# Substitutions in a minibinder against a Roadblock/LAMTOR2 protein

The target is a bacterial Roadblock/LAMTOR2 domain-containing protein.

Target sequence: MLPDLENYLLTQGLFVLPTPAGAYYCVSAPDPTLARIMLRAMMDGESSHRLTLENLISWSQVDEEETLETLYKAQTMGWIEGFEERHAAPEEIIEQLLPKLLPKLSGSGKVILADYQGFSIYSLGFSNETAIYLSAISADIASMHERRLNILHDKLEFWTSAWALVDAAGNSQVGFWPIYIGEHRFVLVIGGVPHLNQPVLTQLIWALNKRYGNLNG

Starting binder sequence: SDSELPKNFPITFSGNPVKAAKTIAELYIERGQYDNAIEQLEAFLKRFADRITDEERREIEEMLERTRGL

The two are predicted to dock like this:
């Protein structure tokens, strides 16, 4: 049972950003849930934004009650974090950032960022031939997931979008994380153990949003 | 630097907003960040004055007056 929405109180003096989990939730599906809209707005521009009711309502475009309820739910899920100091977006162009950021997301340094057609944008740790196969497979997996949404969401109640090949012990051999930004779909492919719960993921998603976010204007 | 807060400083509270406002202000006061505490208490009154009791409002106003004296 949610508390009385008139009892929500914002902490003053903070700037806000998504956590790695919130950043990934934001881009994990194209469905523009209110939470996704707000989380994306937090990663829009060159620096983090002040946590104010005015900003929150401008992002959500709904009334105060629904805006604060959504913010509280995002906090409860661990999707947002507040800071006293402004944080800057990554400044480098994406081509310079990917080699610095992507390898940190894999415990074994095996990573691909693939585009919607199944071509590699960046690859490390796989042979060239393996990267070509995995990139093509990533597009097939993302397309299959999209074709099966009515079953996955409506019948089976699976709300996630990532897929992995696991061995008999349950260890991930390779995993596929779709990333939706603007009109673009990427797939993050990680060999072995993924290391996604870290600030590098938020930096990656913010940089991708700046480059591909396709904001009106 | 004194500008960094611990991660347990929540973005938003639910439940008892009078208690939440006092708690946030006390955390800022303990850190010597009196302007932030004042801003918190002023923002609280702006939003909640019509939704709390006269006694609750008086409690917040007293805390605000004490903090302005620091």

All structures and outcomes here are computed, with each verdict resting on a predicted interface and not on a laboratory measurement.

## Trial 1

What happens when the binder's strand receives I11->R?

Predicted affinity decreases, so the starting design remains the parent, the best design so far and the basis of the next trial. A branched hydrocarbon gives way to a long, charged side chain. Neither version is placed reliably on the target, so contacts cannot explain the loss.

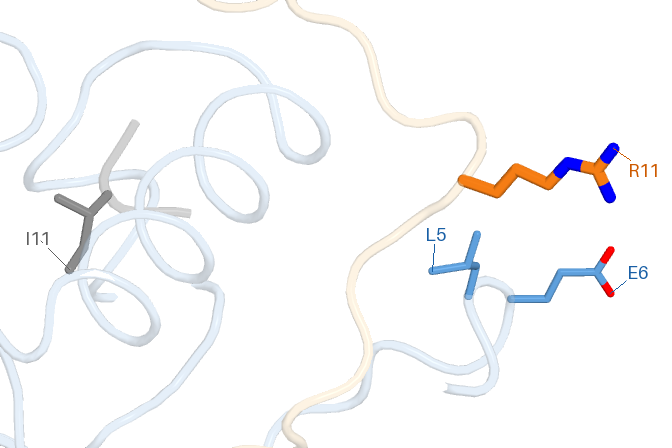
I11->R near target L5 and E6, with the old binder laid onto the new pose, the old side chain gray, the new one orange and target residues blue. Only one of the repeated predictions is pictured each time, with dashes for its possible hydrogen bonds; only those that persist from model to model count as bonds in the text.

## Trial 2

How does the charge reversal E4->R, in a binder loop, affect the design?

Predicted affinity is essentially unchanged, and the parent keeps E4. The binder's placement is uncertain with either charge, which leaves no dependable contacts to compare.

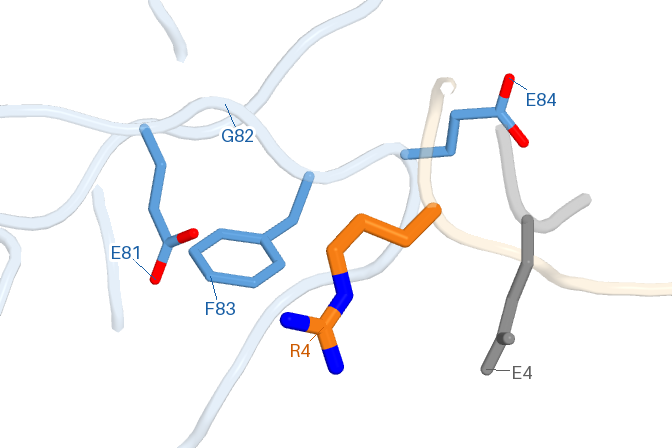
E4->R, shown with target E81, G82, F83 and E84.

## Trial 3

What follows from Y28->W in the binder's first helix?

The modelled interaction gets stronger, and this variant becomes the parent. The binder now adopts a well-defined pose, in which W28 lies against target T11, L14 and E84 and hydrogen bonds to the backbone of target Q12. The indole probably suits this patch because it combines a broader face than tyrosine's with an NH donor.

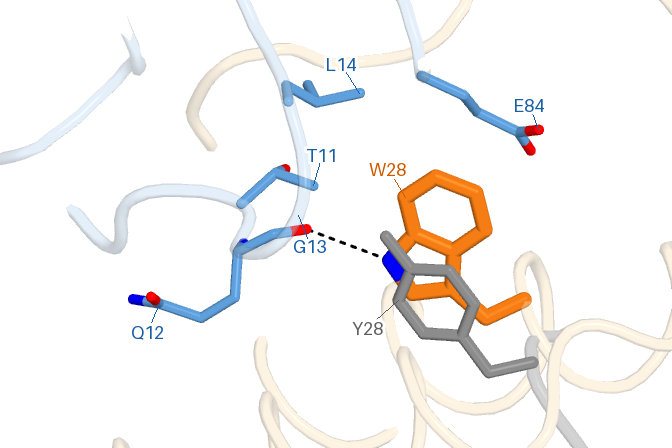
Y28->W beside target T11, Q12, G13, L14 and E84.

## Trial 4

The binder's second helix takes Q40->H. What is the result?

Predicted affinity is much lower, and Q40 stays. The glutamine hydrogen bonds to the backbone of target L10 and Q12 while resting against target T11 and Q12. With histidine, the binder no longer has a reliable placement. A rigid ring presumably cannot reproduce the reach and bonding geometry of the flexible amide.

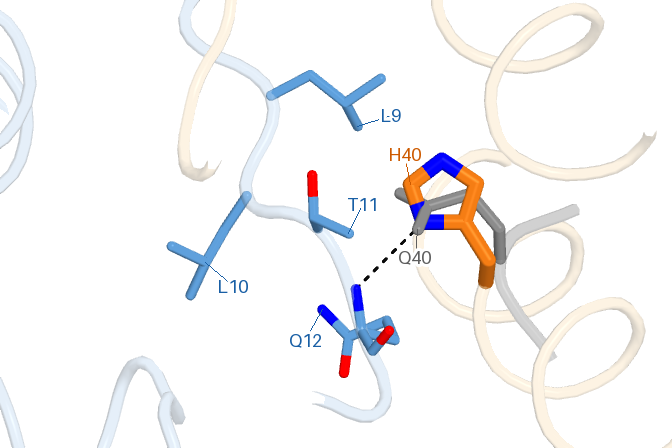
Q40->H with target L9, L10, T11 and Q12.

## Trial 5

What is the combined effect of F13->K in the binder's strand, I24->V in its first helix and A43->G in its second?

Predicted affinity increases, and all three substitutions pass into the new parent. Binder F13 only grazes target N7, Y8 and Y72, whereas K13 settles against target E6, Y8 and Y72. Binder P10 also gains contact with target Q75.

The smaller side chains give something up: V24 keeps a faint contact with target T11 but not L9, and G43 loses alanine's contact with target Q12. Lysine is a plausible source of the gain, since its hydrocarbon stem can lie along tyrosines with its charge near a glutamate, but this trial does not isolate it.

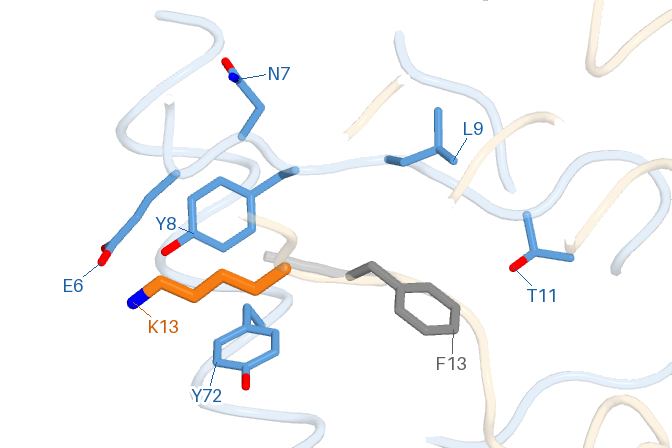
F13->K among target E6, N7, Y8 and Y72.

## Trial 6

How does the binder fare with I11->L and T12->Y, neighbors on its strand?

The modelled interaction gets much weaker, and neither substitution is kept. Binder I11 sits in a largely hydrophobic pocket formed by target Y8, L10, L68, L71, Y72 and Q75. L11 keeps most of this, including its backbone hydrogen bond to target Q75, but loses the packing against that residue. Y12 preserves threonine's backbone pairing with target L9.

Farther off, binder A21 gains contact with target L9, while binder W28 and Q40 lose their packing against target T11. The altered strand may shift how the helices sit, though either substitution could be responsible.

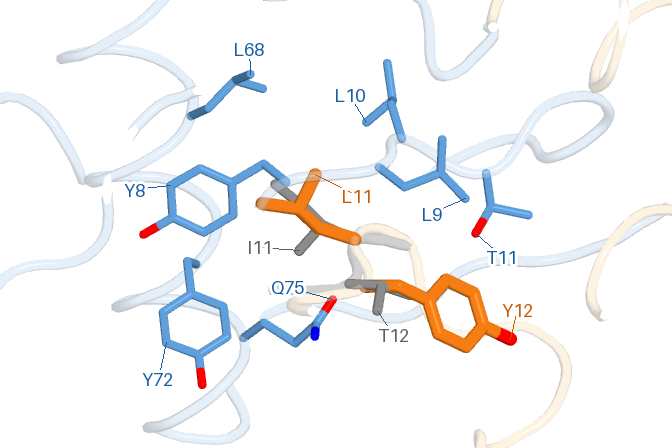
I11->L and T12->Y with target Y8, L9, L10, L68, Y72 and Q75.

## Trial 7

What does V24->I do in the binder's first helix?

Predicted affinity increases greatly, making this the parent. Valine scarcely reaches target T11, while isoleucine, longer by one carbon, rests against it. Binder A20 also gains contact with target L9, although binder P10 loses its contact with target Q75. The extra carbon probably fills a gap between the helix and the target, which suggests that trial 5 succeeds despite its valine.

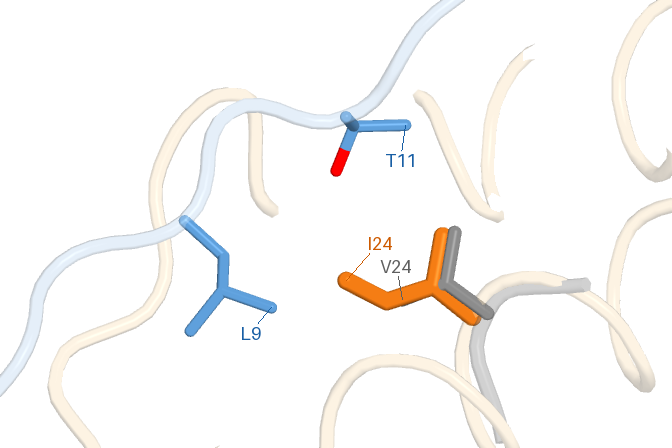
V24->I next to target L9 and T11.

## Trial 8

Suppose F9->L in a binder loop accompanies T12->I in the strand. What happens?

Predicted affinity decreases sharply, so the parent stands. The backbone hydrogen bond from binder F9 to target T11 disappears, and L9 of the binder finds no lasting partner. In a different pose, I12 abandons threonine's backbone pairing with target L9 and occupies the pocket that holds I11 in the parent. An additional isoleucine may invite the strand to bind out of register, but the loop substitution could contribute too.

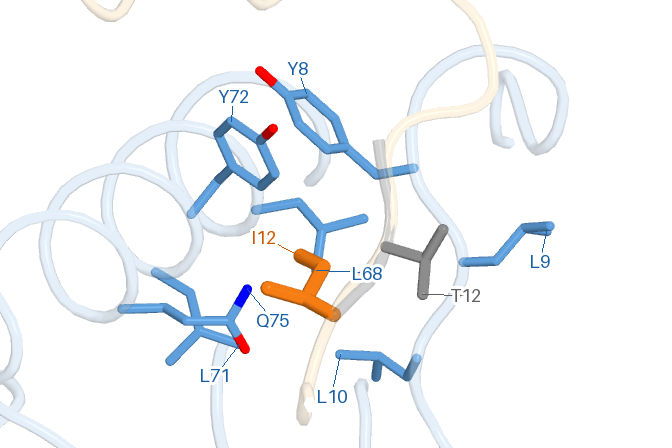
T12->I with target Y8, L9, L10, L68, L71, Y72 and Q75.

## Trial 9

What comes of K13->L on the binder's strand?

The modelled interaction becomes far weaker, and K13 is retained. Lysine lies against target E6, Y8 and Y72 and forms a salt bridge with that glutamate. Leucine instead pairs through its backbone with target L9, the role of binder T12 in the parent.

The hydrogen bonds to target T11 likewise move from binder F9 and P10 to P10 and I11, so the strand appears to slip by one residue. Lysine's charge probably helps to set the register.

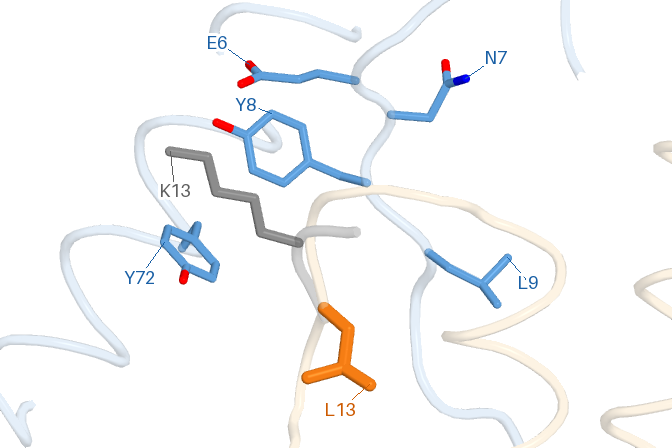
K13->L alongside target E6, N7, Y8, L9 and Y72.

## Trial 10

How does the design respond to P6->V in a binder loop?

Predicted affinity is lower, and the parent keeps its proline. P6 brushes target T11 and L14, while V6 brushes only T11. So small a difference hardly explains the result. Proline restricts the backbone and may hold the loop in a useful shape.

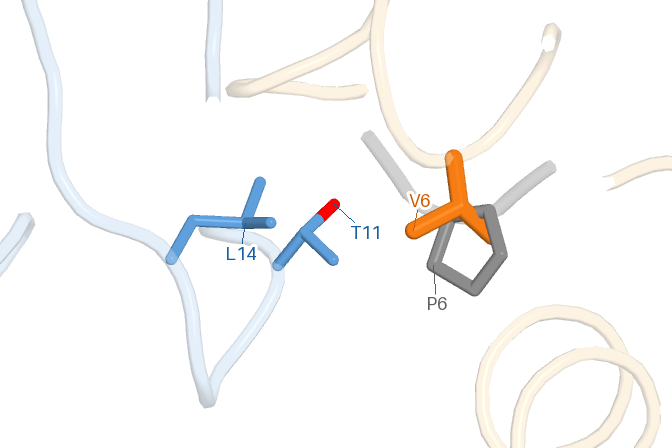
P6->V near target T11 and L14.

## Trial 11

What do N36->H, E39->L and F48->Y do together in the binder's second helix?

The modelled interaction gets weaker, and all three are dropped. Where N36 only skims target Q12 and G13, H36 contacts target G13 and hydrogen bonds to its backbone. L39 meets target Q12, as E39 does. Y48, however, gives up phenylalanine's contact with target N7 for a glancing one with target Y8.

Binder A20 also parts from target L9, and binder W28 from target G13. These losses seem to outweigh the new hydrogen bond, though no single substitution can be blamed.

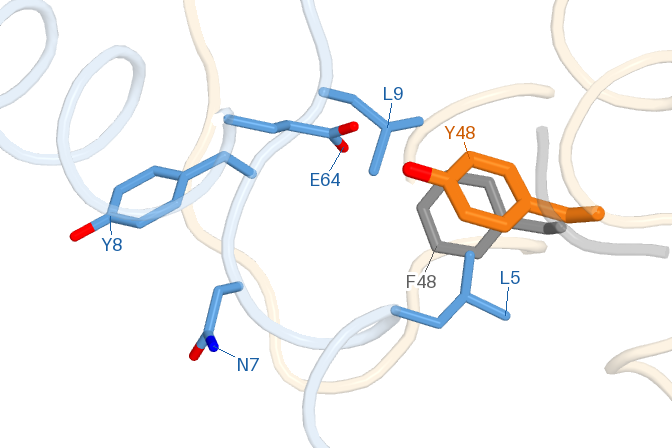
F48->Y with target L5, N7, Y8, L9 and E64.

## Trial 12

Where does the binder stand after K13->E in its strand and E39->N in its second helix?

Its predicted affinity is far lower, leaving the parent in place. E13 still lies against target Y8 and Y72, but puts a negative charge beside target E6, where lysine makes a salt bridge. N39 maintains the contact with target Q12.

Binder P10 gains contact with target L51, while binder W28, Q40 and F48 lose contact with target G13, T11 and N7, respectively. Charge repulsion is the likeliest cause and agrees with trial 9 in favoring lysine, although E39->N is not tested alone.

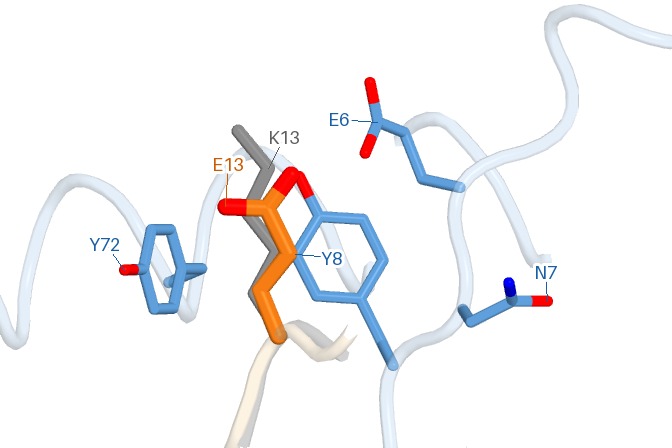
K13->E beside target E6, N7, Y8 and Y72.

## Trial 13

What if the binder's loop substitution P6->V is paired with I24->Y in the first helix?

Predicted affinity decreases steeply, and the pair is discarded. V6 stays in marginal contact with target T11 and L14, and Y24 meets target T11 as isoleucine does. Yet binder A20 loses target L9, and binder W28 loses both its contact with target T11 and its hydrogen bond to target Q12.

P6->V alone costs less on the same parent, so tyrosine probably adds to the damage, perhaps by wedging the helix away from the target.

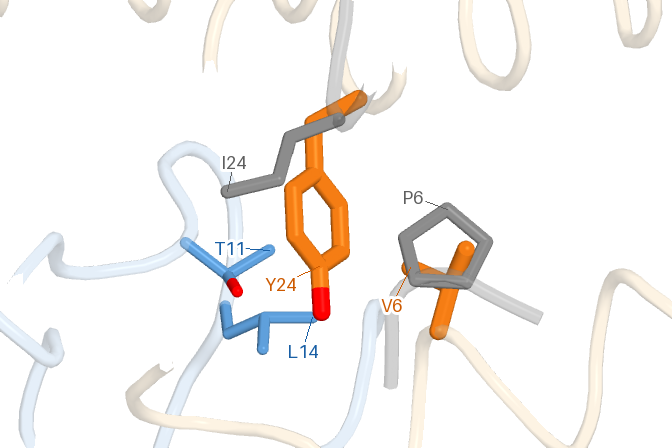
I24->Y and P6->V with target T11 and L14.

## Trial 14

What is the outcome of K7->M in a binder loop together with A21->W in the first helix?

The modelled interaction is much weaker, and the parent is unchanged. Position 7 remains peripheral, with lysine grazing target L14 and G82 and methionine grazing target T11, L14 and E84. W21 presses against target L9, which alanine hardly reaches.

Binder F9 gains target Q75, and binder P10 gains target L51 and G82, but binder K13, P17 and A20 lose their packing against target E6, N7 and L9, respectively. The bulky tryptophan may tilt the binder, though its effect cannot be separated from methionine's.

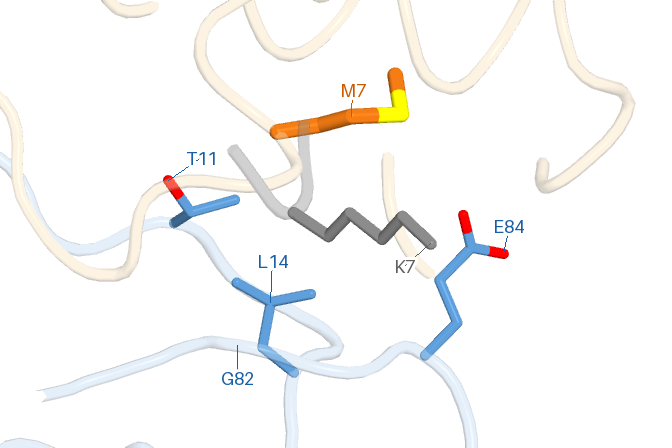
K7->M near target T11, L14, G82 and E84.

## Trial 15

How do G43->A and F44->L, adjacent in the binder's second helix, change things?

Predicted affinity is higher, and both substitutions enter the parent. A43 restores the contact with target Q12 that glycine lacks, while L44 makes lighter contact with target L9 than phenylalanine does. Alanine's added contact and its greater preference for helices could explain the gain. The smaller leucine might also ease crowding, and the trial cannot apportion the credit.

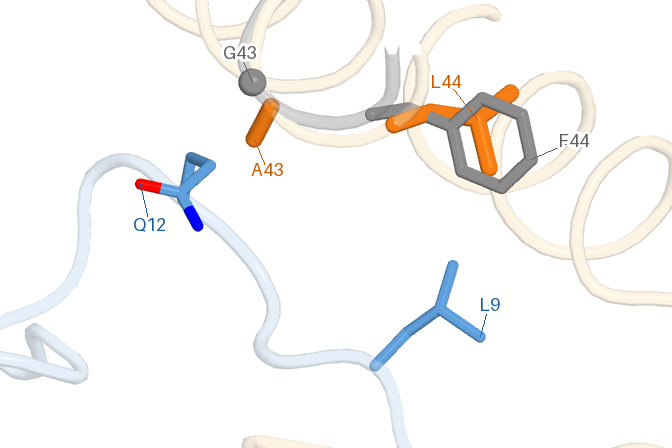
F44->L and G43->A with target L9 and Q12.

## Trial 16

What results from I11->F on the binder's strand?

Predicted affinity decreases greatly, so I11 stays. Isoleucine nestles among target Y8, L10, L68, L71, Y72 and Q75, whereas the phenylalanine variant cannot be placed with confidence. Being hydrophobic is apparently not enough here, and the rigid ring is probably too large or too flat for the pocket.

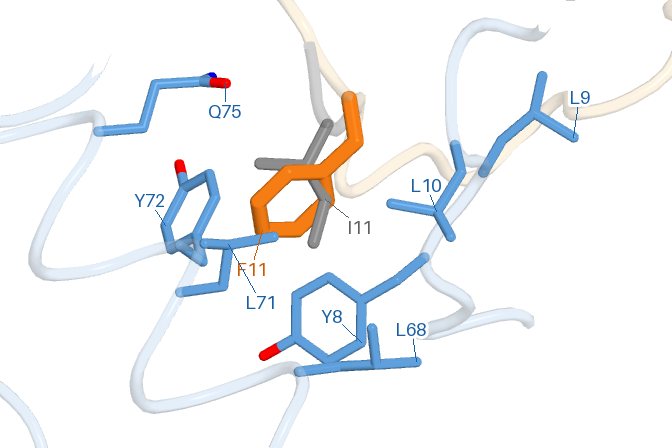
I11->F with target Y8, L10, L68, L71, Y72 and Q75.

## Trial 17

The binder's strand takes T12->F and S14->R. How does it fare?

The modelled interaction gets far weaker, and neither substitution is carried forward. Backbone pairing persists between binder position 12 and target L9, and between binder position 14 and target N7. The only contact lost is that of binder W28 with target T11, which does not readily explain so large a drop. Larger side chains on the strand may disturb the seating of the first helix.

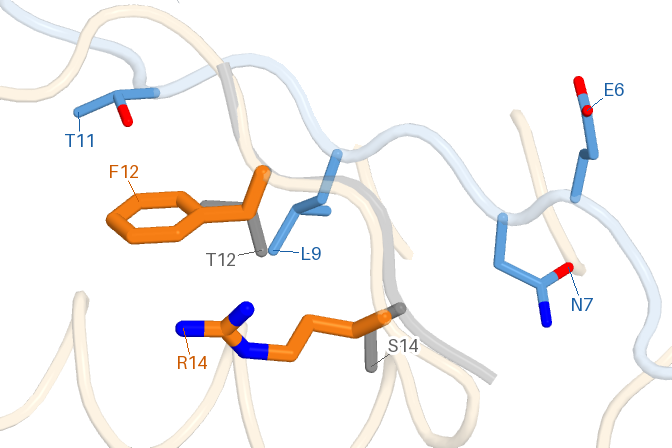
T12->F and S14->R along target E6, N7, L9 and T11.

## What this target wants from a binder

The best design is the one from trial 15, with a predicted affinity far above that of the start. It differs from the start by F13->K, Y28->W and F44->L.

Final binder sequence: SDSELPKNFPITKSGNPVKAAKTIAELWIERGQYDNAIEQLEALLKRFADRITDEERREIEEMLERTRGL

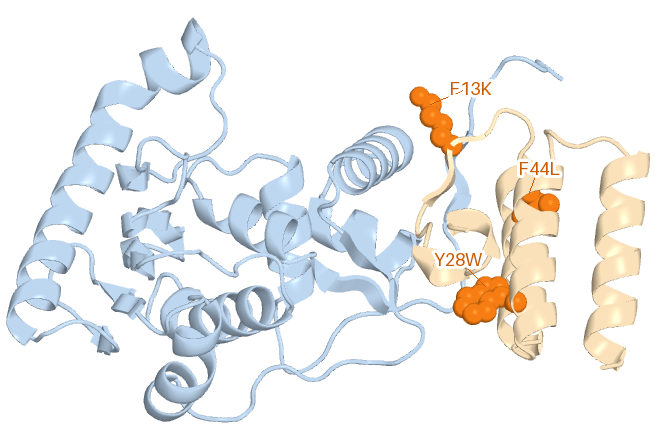
The whole final complex, with the target pale blue, the binder pale orange and side chains that differ from the start as orange spheres.

The predictions favor a binder whose backbone pairs with target N7, L9 and T11, here through S14, T12 and P10. Along that stretch they favor isoleucine at binder position 11, in the pocket around target L10, L68 and L71, and lysine at position 13, beside target E6, Y8 and Y72.

On the binder's helices, they favor tryptophan at 28 and glutamine at 40, both hydrogen bonding to the target backbone around Q12, and a medium-sized isoleucine at 24 against target T11. Alanine at 43 and leucine at 44 are supported as a pair. Binder R31 and R47 form modelled salt bridges with target E84 and E64, respectively, though no trial tests them.

The predictions disfavor arginine or phenylalanine at binder position 11, loss of the positive charge at 13, histidine at 40, and valine at 6 or 24. With less certainty, because the substitutions come in groups, they also argue against larger hydrophobic residues at 12 and bulky aromatics at 21 or 24, in variants that keep or gain a local contact while losing others.